Target, a BACON domain-containing protein from Bacteroidota: MWKYFMIILTAMCCVCCKEKNTLPLKISTRQIEVAKAGGEYNVTITGDKWWLLPYVMIDRKYIDEVKVSYEGEGNKKLPVKIEGEWFTLLQKDNETLYIKIAGNDTGKDRTLLILLQSYNYFPDVLVIQKGK

Starting nanobody, numbered sequentially along the chain: QVQLQESGGGLVQAGGSLRLSCAASGTIRGIYVMGWYRQAPGKEREFVAAITSKGSTNYADSVKGRFTISRDNAKNTVYLQMNSLKPEDTAVYYCAVLELSDDVGGKKIYWGQGTQVTVSS

Folding the sequences together gives this model.
């Protein structure tokens, strides 16, 4: 039986949120809840090669004014560390994303969305930090 | 909505070179990643290379050292310089872009229609 849905496997499938078992990566958590005081966290990412994108989203706004450290030579440089006012992201090794979150003295909850790429897959990890 | 148009494909002998181009047009809110993918007959589409608007790049192992991705942010155009071509590089090459937009808070991937690259012995 021809399923109508099987023909539209391209980028449009992300709109329907119907993909499963076809993801190339295993990510230990996609969401981290952080207390007001902050903390340090490791996210384990396995199954395939992945890399940081040199941007983040803070409170639903994409931010490109972050300090990015790169490794590699010439035309093969990759982001390995991203530093913002209250966070540090580091690709610690091929399987580990390290996340350091500073204390939150703003009095308001805040969010950080960490953007990743693995070939044609663009996963993310959400950090939610309490303000009180 | 983003439209993508690839060009620069063709027939070339092994050891030769080609340069692919892909221009993005239409209603563009921000193109953060541009990349190249390829699909040989009977195979799944595979990653070739990607470049961010900040210039960081990544390559499939099979093309490292032979292919170079670059972009012109002002023209929203990505290029793929393919050197030392091999018969196994024969495929349809697709341009793809990742659009990030505050308005919808989402990630959208757009694909081109593809350009044929054929590498003969």

Nothing here was measured: all structures and effects on binding are model predictions.

## Mutant 1: position 52

T to M at position 52 on the binder: predicted binding is far down against the parent sequence, here the starting design. This CDR2 threonine packs against target P54 and Y55. With methionine, no reliable pose emerges, perhaps because the site suits only a short side chain. T52 stays.

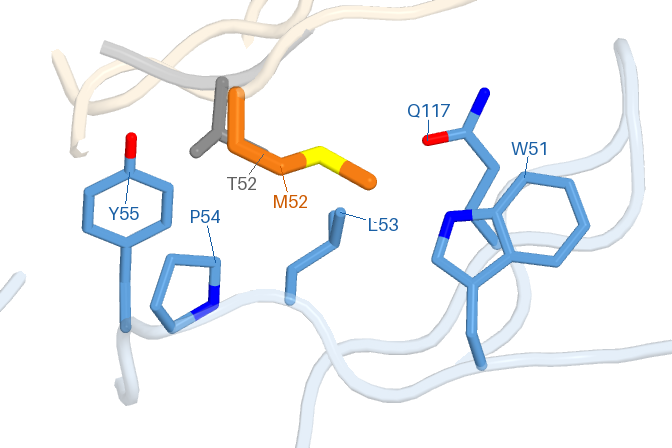
T to M at position 52, overlaid on the parent pose near target P54 and Y55, with the old side chain gray, the new one orange and target residues blue. These views use one predicted model apiece and draw its polar contacts as dashes; some don't hold up in repeat predictions, and the text doesn't count them.

## Mutant 2: position 107

Note on K to A at position 107: predicted binding drops sharply. This CDR3 lysine forms a salt bridge with target D124 and a hydrogen bond to the backbone of target F122. Alanine's methyl group can do neither, which likely explains why the mutant cannot be placed with confidence. K107 stays.

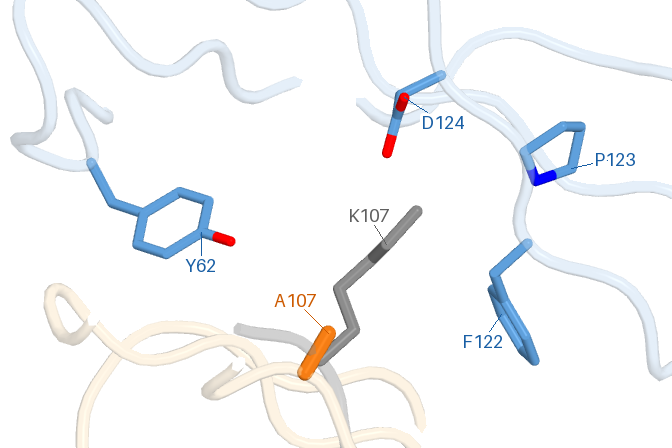
K to A at position 107, overlaid on the parent pose near target F122 and D124.

## Mutant 3: position 57

The predicted affinity conferred by T to L at position 57 exceeds that of the parent sequence. In CDR2, threonine hydrogen-bonds to the backbone of target N75. Leucine instead packs on target N75 and K76, preserving the backbone-to-backbone bond with target K77. Nonpolar contact seems worth more here, even though binder K64 now approaches the like-charged target K76. This mutant becomes the parent.

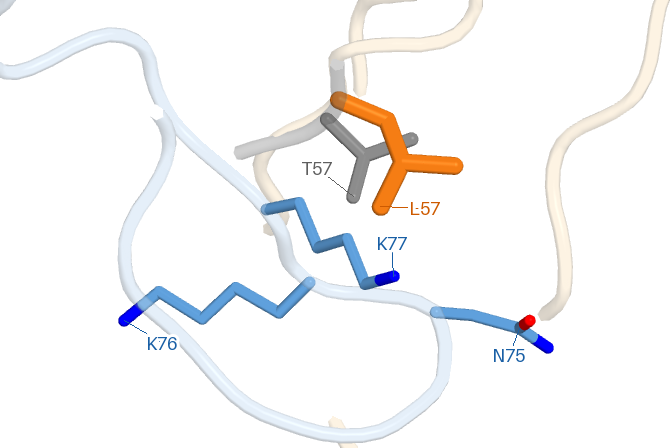
T to L at position 57 beside target N75, K76 and K77.

## Mutant 4: positions 54, 58, 101 and 104

Here's my read on K to A at position 54, N to A at 58, S to D at 101 and V to T at 104: probably a large loss in predicted affinity. Binder K54 hydrogen-bonds to the backbones of target P54 and D64, while binder N58 packs on target W51 and L78. The two CDR3 residues contribute little contact. The mutant has no dependable pose; truncating two CDR2 side chains is a plausible cause, but neither is isolated. All four mutations are dropped.

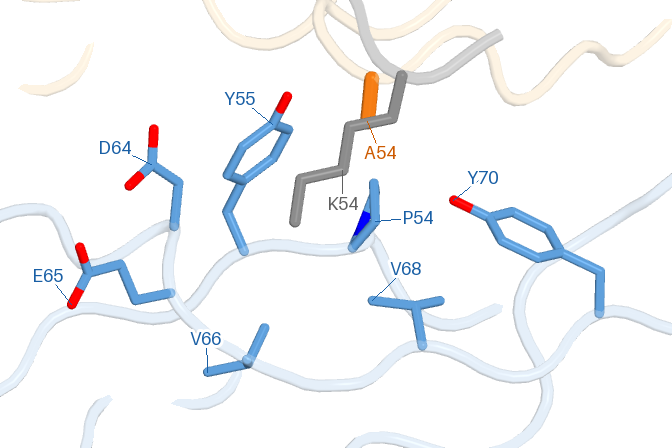
K to A at position 54 near target P54, Y55 and D64.

## Mutant 5: position 32

After Y to N at position 32, the binder is expected to gain affinity over the parent sequence. The CDR1 tyrosine only grazes target Y55, whereas asparagine hydrogen-bonds to it through its own backbone. The smaller residue may let the loop settle more favorably. Binder L57 also gains packing on target K77, and binder K64 on target N75. N32 is carried forward.

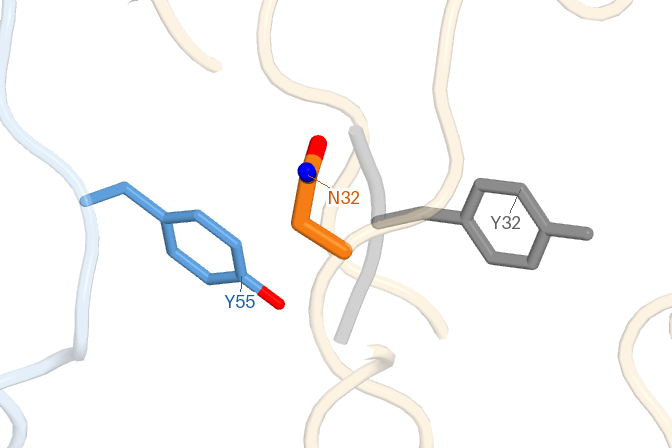
Y to N at position 32 beside target Y55.

## Mutant 6: positions 30, 53, 104 and 108

G to K at position 30, S to T at 53, V to T at 104 and K to T at 108 on the binder: modelled binding is up against the parent sequence. In CDR2, T53 retains serine's hydroxyl and both hydrogen bonds to target Y55. The other three new residues make no lasting contact, and binder L57 loses its packing on target K77. The contacts do not explain the gain, and no single mutation can be credited. All four join the parent.

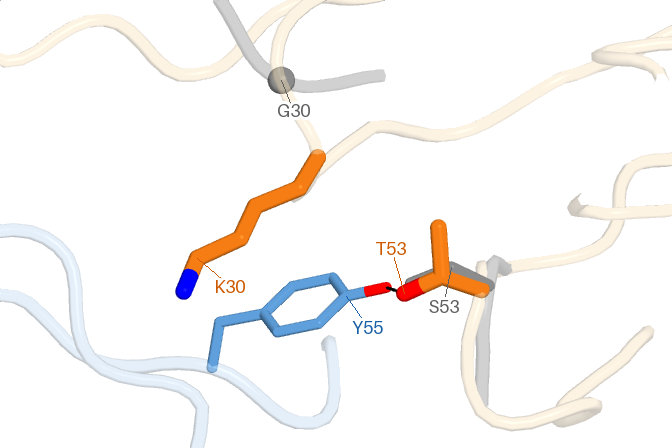
S to T at position 53 and G to K at 30, shown with target Y55.

## Mutant 7: positions 59, 101, 102 and 106

Note on Y to L at position 59, S to P at 101, D to S at 102 and G to F at 106: predicted binding stays about level. Binder L59 packs on target N75 as tyrosine does. In CDR3, P101 gains a backbone hydrogen bond to target Y62 and packing on target L115, but S102 gives up packing on target K61, and F106 finds no stable partner. Binder I31 and K54 also lose hold of target D64. Gains and losses may cancel, and the parent is unchanged.

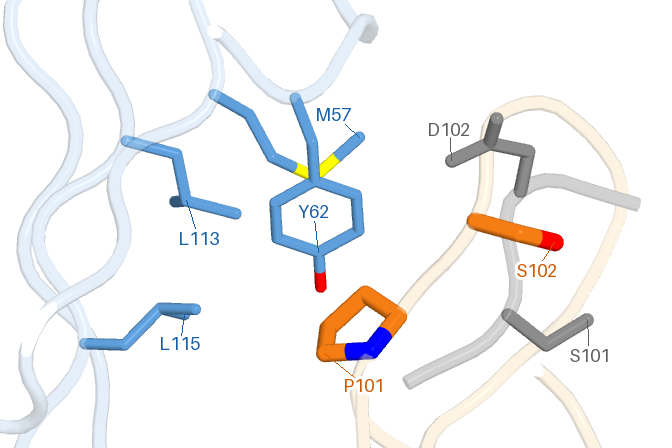
S to P at position 101 and D to S at 102 near target M57, Y62 and L115, with the parent overlaid on the new pose.

## Mutant 8: position 29

The computed affinity conferred by R to S at position 29 roughly equals that of the parent sequence. Neither residue holds a steady contact from this CDR1 position, so the charge appears dispensable. Elsewhere, binder F47 gains a backbone hydrogen bond to target N120, while binder K54 loses packing on target D64. R29 stays.

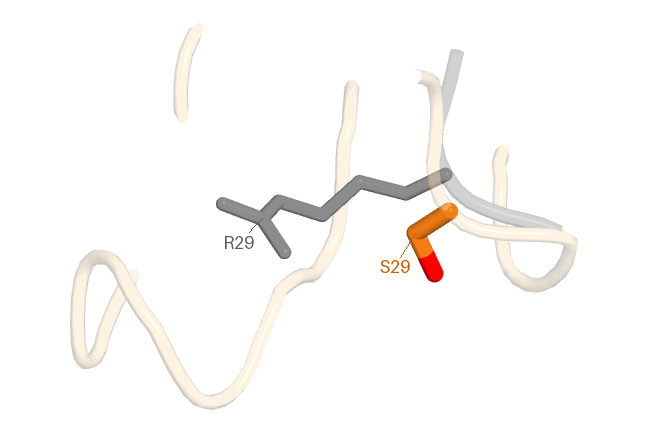
R to S at position 29, with no target residue close enough to draw.

## Mutant 9: positions 56, 98, 100 and 107

My read on S to F at position 56, L to Y at 98, L to I at 100 and K to A at 107: probably a steep fall in predicted affinity. Binder S56 packs on target Y70 and P79, binder L98 on target F122, and binder L100 on target Y55, Y62 and L115. No trustworthy pose remains. Removing binder K107 has that effect by itself, so we cannot judge the other three mutations. None is kept.

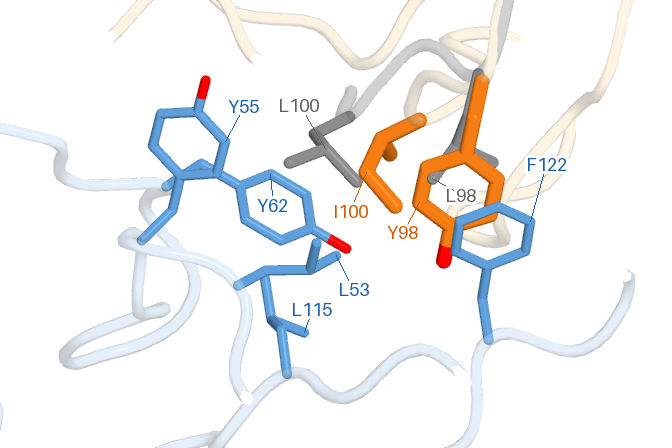
L to I at position 100 and L to Y at 98, overlaid on the parent pose near target Y55, Y62, L115 and F122.

## Mutant 10: positions 57, 101, 102 and 109

After L to R at position 57, S to L at 101, D to N at 102 and I to N at 109, the binder is predicted to have far less affinity than the parent sequence. The pose shifts, and binder D61 loses its salt bridge with target K49. Binder R57 packs on target N75 but loses the contacts with target K76 and K77, lysines that may repel it. Binder L101 still just brushes target Y62, and binder N102 trades packing on target K61 for a hydrogen bond to that tyrosine's backbone. Polar N109 loses isoleucine's contact with target F122. The blame cannot be divided, and all four are discarded.

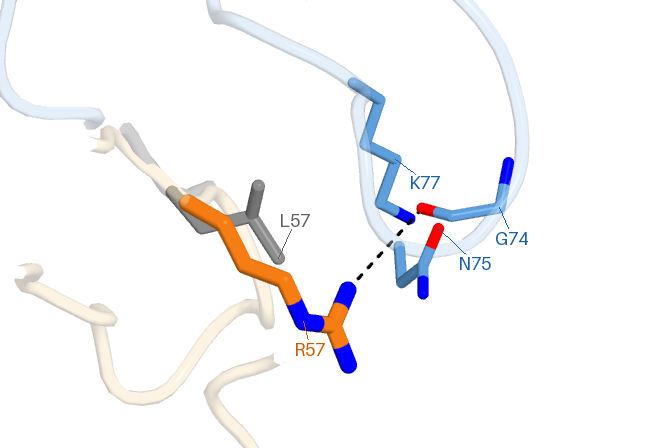
L to R at position 57 near target N75 and K77, with the parent overlaid on the new pose.

## Mutant 11: position 109

I to L at position 109 on the binder: predicted binding is essentially flat against the parent sequence. Both isomers pack on target F122 from CDR3, suggesting that the ring accepts either branching pattern in a nonpolar partner. I109 stays.

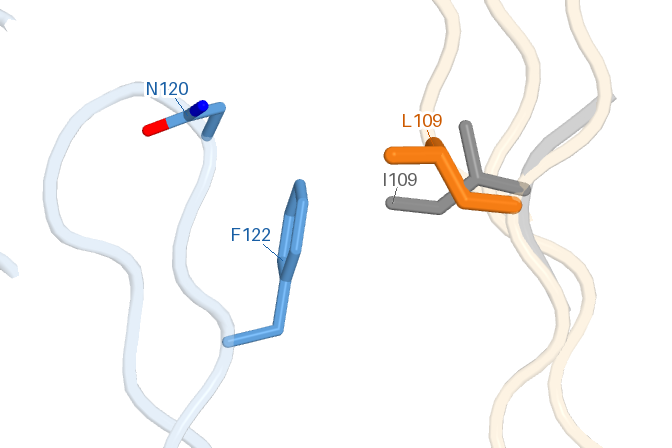
I to L at position 109 beside target N120 and F122.

## Mutant 12: position 55

Note on G to D at position 55: modelled binding hardly moves. Aspartate in CDR2 could in principle pair with target K77, but like glycine it only skims that residue. A nearby opposite charge does not guarantee a salt bridge. G55 stays.

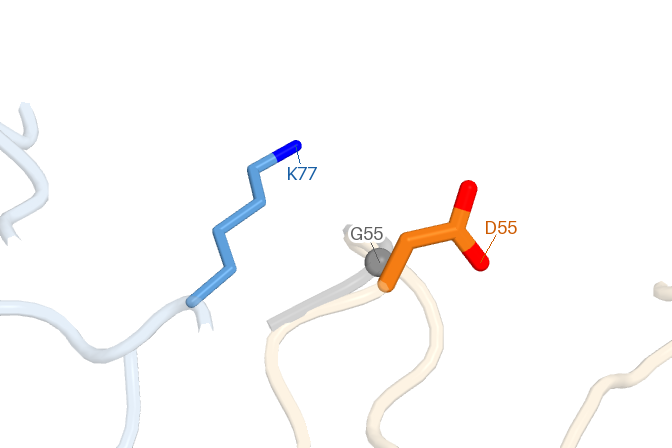
G to D at position 55 near target K77.

## Mutant 13: position 54

The predicted affinity conferred by K to I at position 54 trails that of the parent sequence by a wide margin. Lysine packs along target P54, Y55 and D64 and donates hydrogen bonds to the backbones of P54 and D64. Isoleucine retains only the packing on target P54. A new salt bridge between binder K30 and target D64 does not make up the loss. The site appears to need lysine's reach and polar tip, so K54 stays.

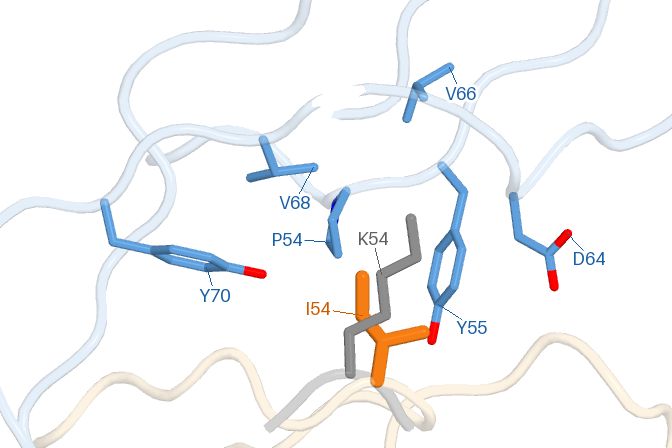
K to I at position 54 near target P54, Y55 and D64.

## Mutant 14: positions 52, 59, 100 and 102

Here's my read on T to K at position 52, Y to F at 59, L to D at 100 and D to Y at 102: probably a major loss in computed affinity. The binder adopts a different pose, with its K52 against target M1, W2 and F5, and the other three new residues out of steady contact. A long side chain at 52 and a charge in place of the well-packed L100 are both plausible causes. The parent is retained.

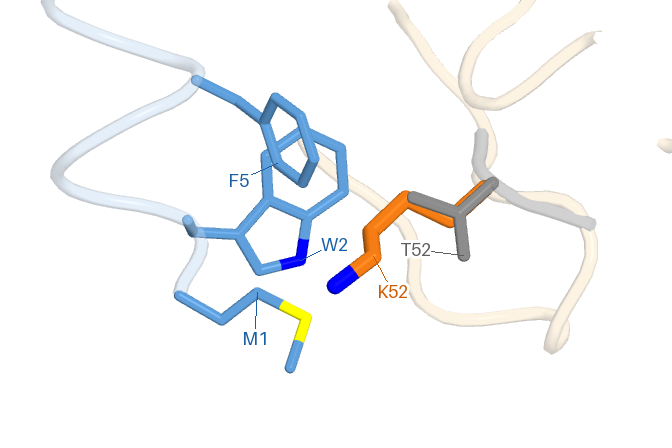
T to K at position 52 near target M1, W2 and F5, with the parent overlaid on the new pose.

## Mutant 15: position 102

After D to Y at position 102, the binder is expected to lose affinity relative to the parent sequence. Aspartate packs on target K61, whereas tyrosine spreads across target R60, K61 and Y62, and binder K54 loses packing on target D64. The wider contact does not explain the decline. Losing a negative charge beside two basic residues might, although mutant 7 absorbs that loss amid other changes. D102 stays.

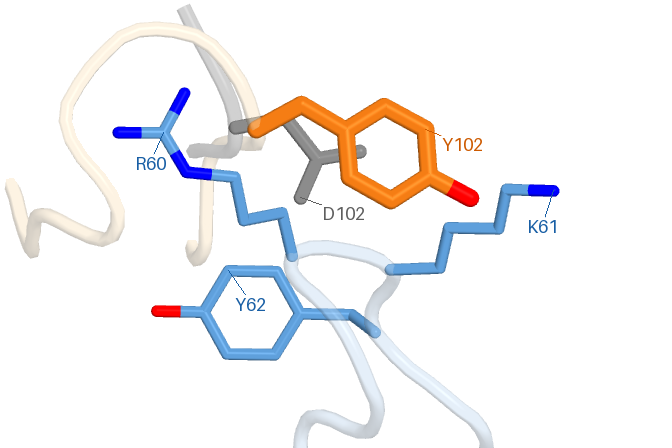
D to Y at position 102 beside target R60, K61 and Y62.

## The resulting design

The best design is mutant 6, which carries K30, N32, T53, L57, T104 and T108 and is predicted to bind far better than the starting nanobody.

Its sequence: QVQLQESGGGLVQAGGSLRLSCAASGTIRKINVMGWYRQAPGKEREFVAAITTKGSLNYADSVKGRFTISRDNAKNTVYLQMNSLKPEDTAVYYCAVLELSDDTGGKTIYWGQGTQVTVSS

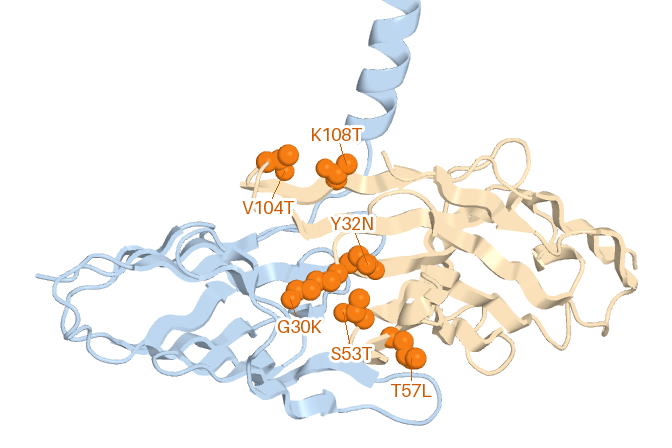
The final complex, with the target pale blue, the binder pale orange and side chains that differ from the start as orange spheres.

The predictions favor a binder that gathers CDR1 and CDR2 around target P54 and Y55, with a short side chain at 52, a hydroxyl at 53, lysine at 54, and asparagine over tyrosine at 32. Leucine at 57 suits the target loop around K76, with the backbone paired to target K77.

In CDR3, they favor lysine at 107 for target D124, isoleucine or leucine at 109 for target F122, and aspartate over tyrosine at 102. Binder L98 and L100 supply further nonpolar packing, and framework Y37 and F47 together cover target W51, Y119 and N120, though none of these four is tested alone.

Binder positions 29 and 55 appear tolerant. The changes to avoid, on these predictions, are lengthening residue 52, replacing either key lysine with a nonpolar residue, and adding bulk merely to touch more of the target.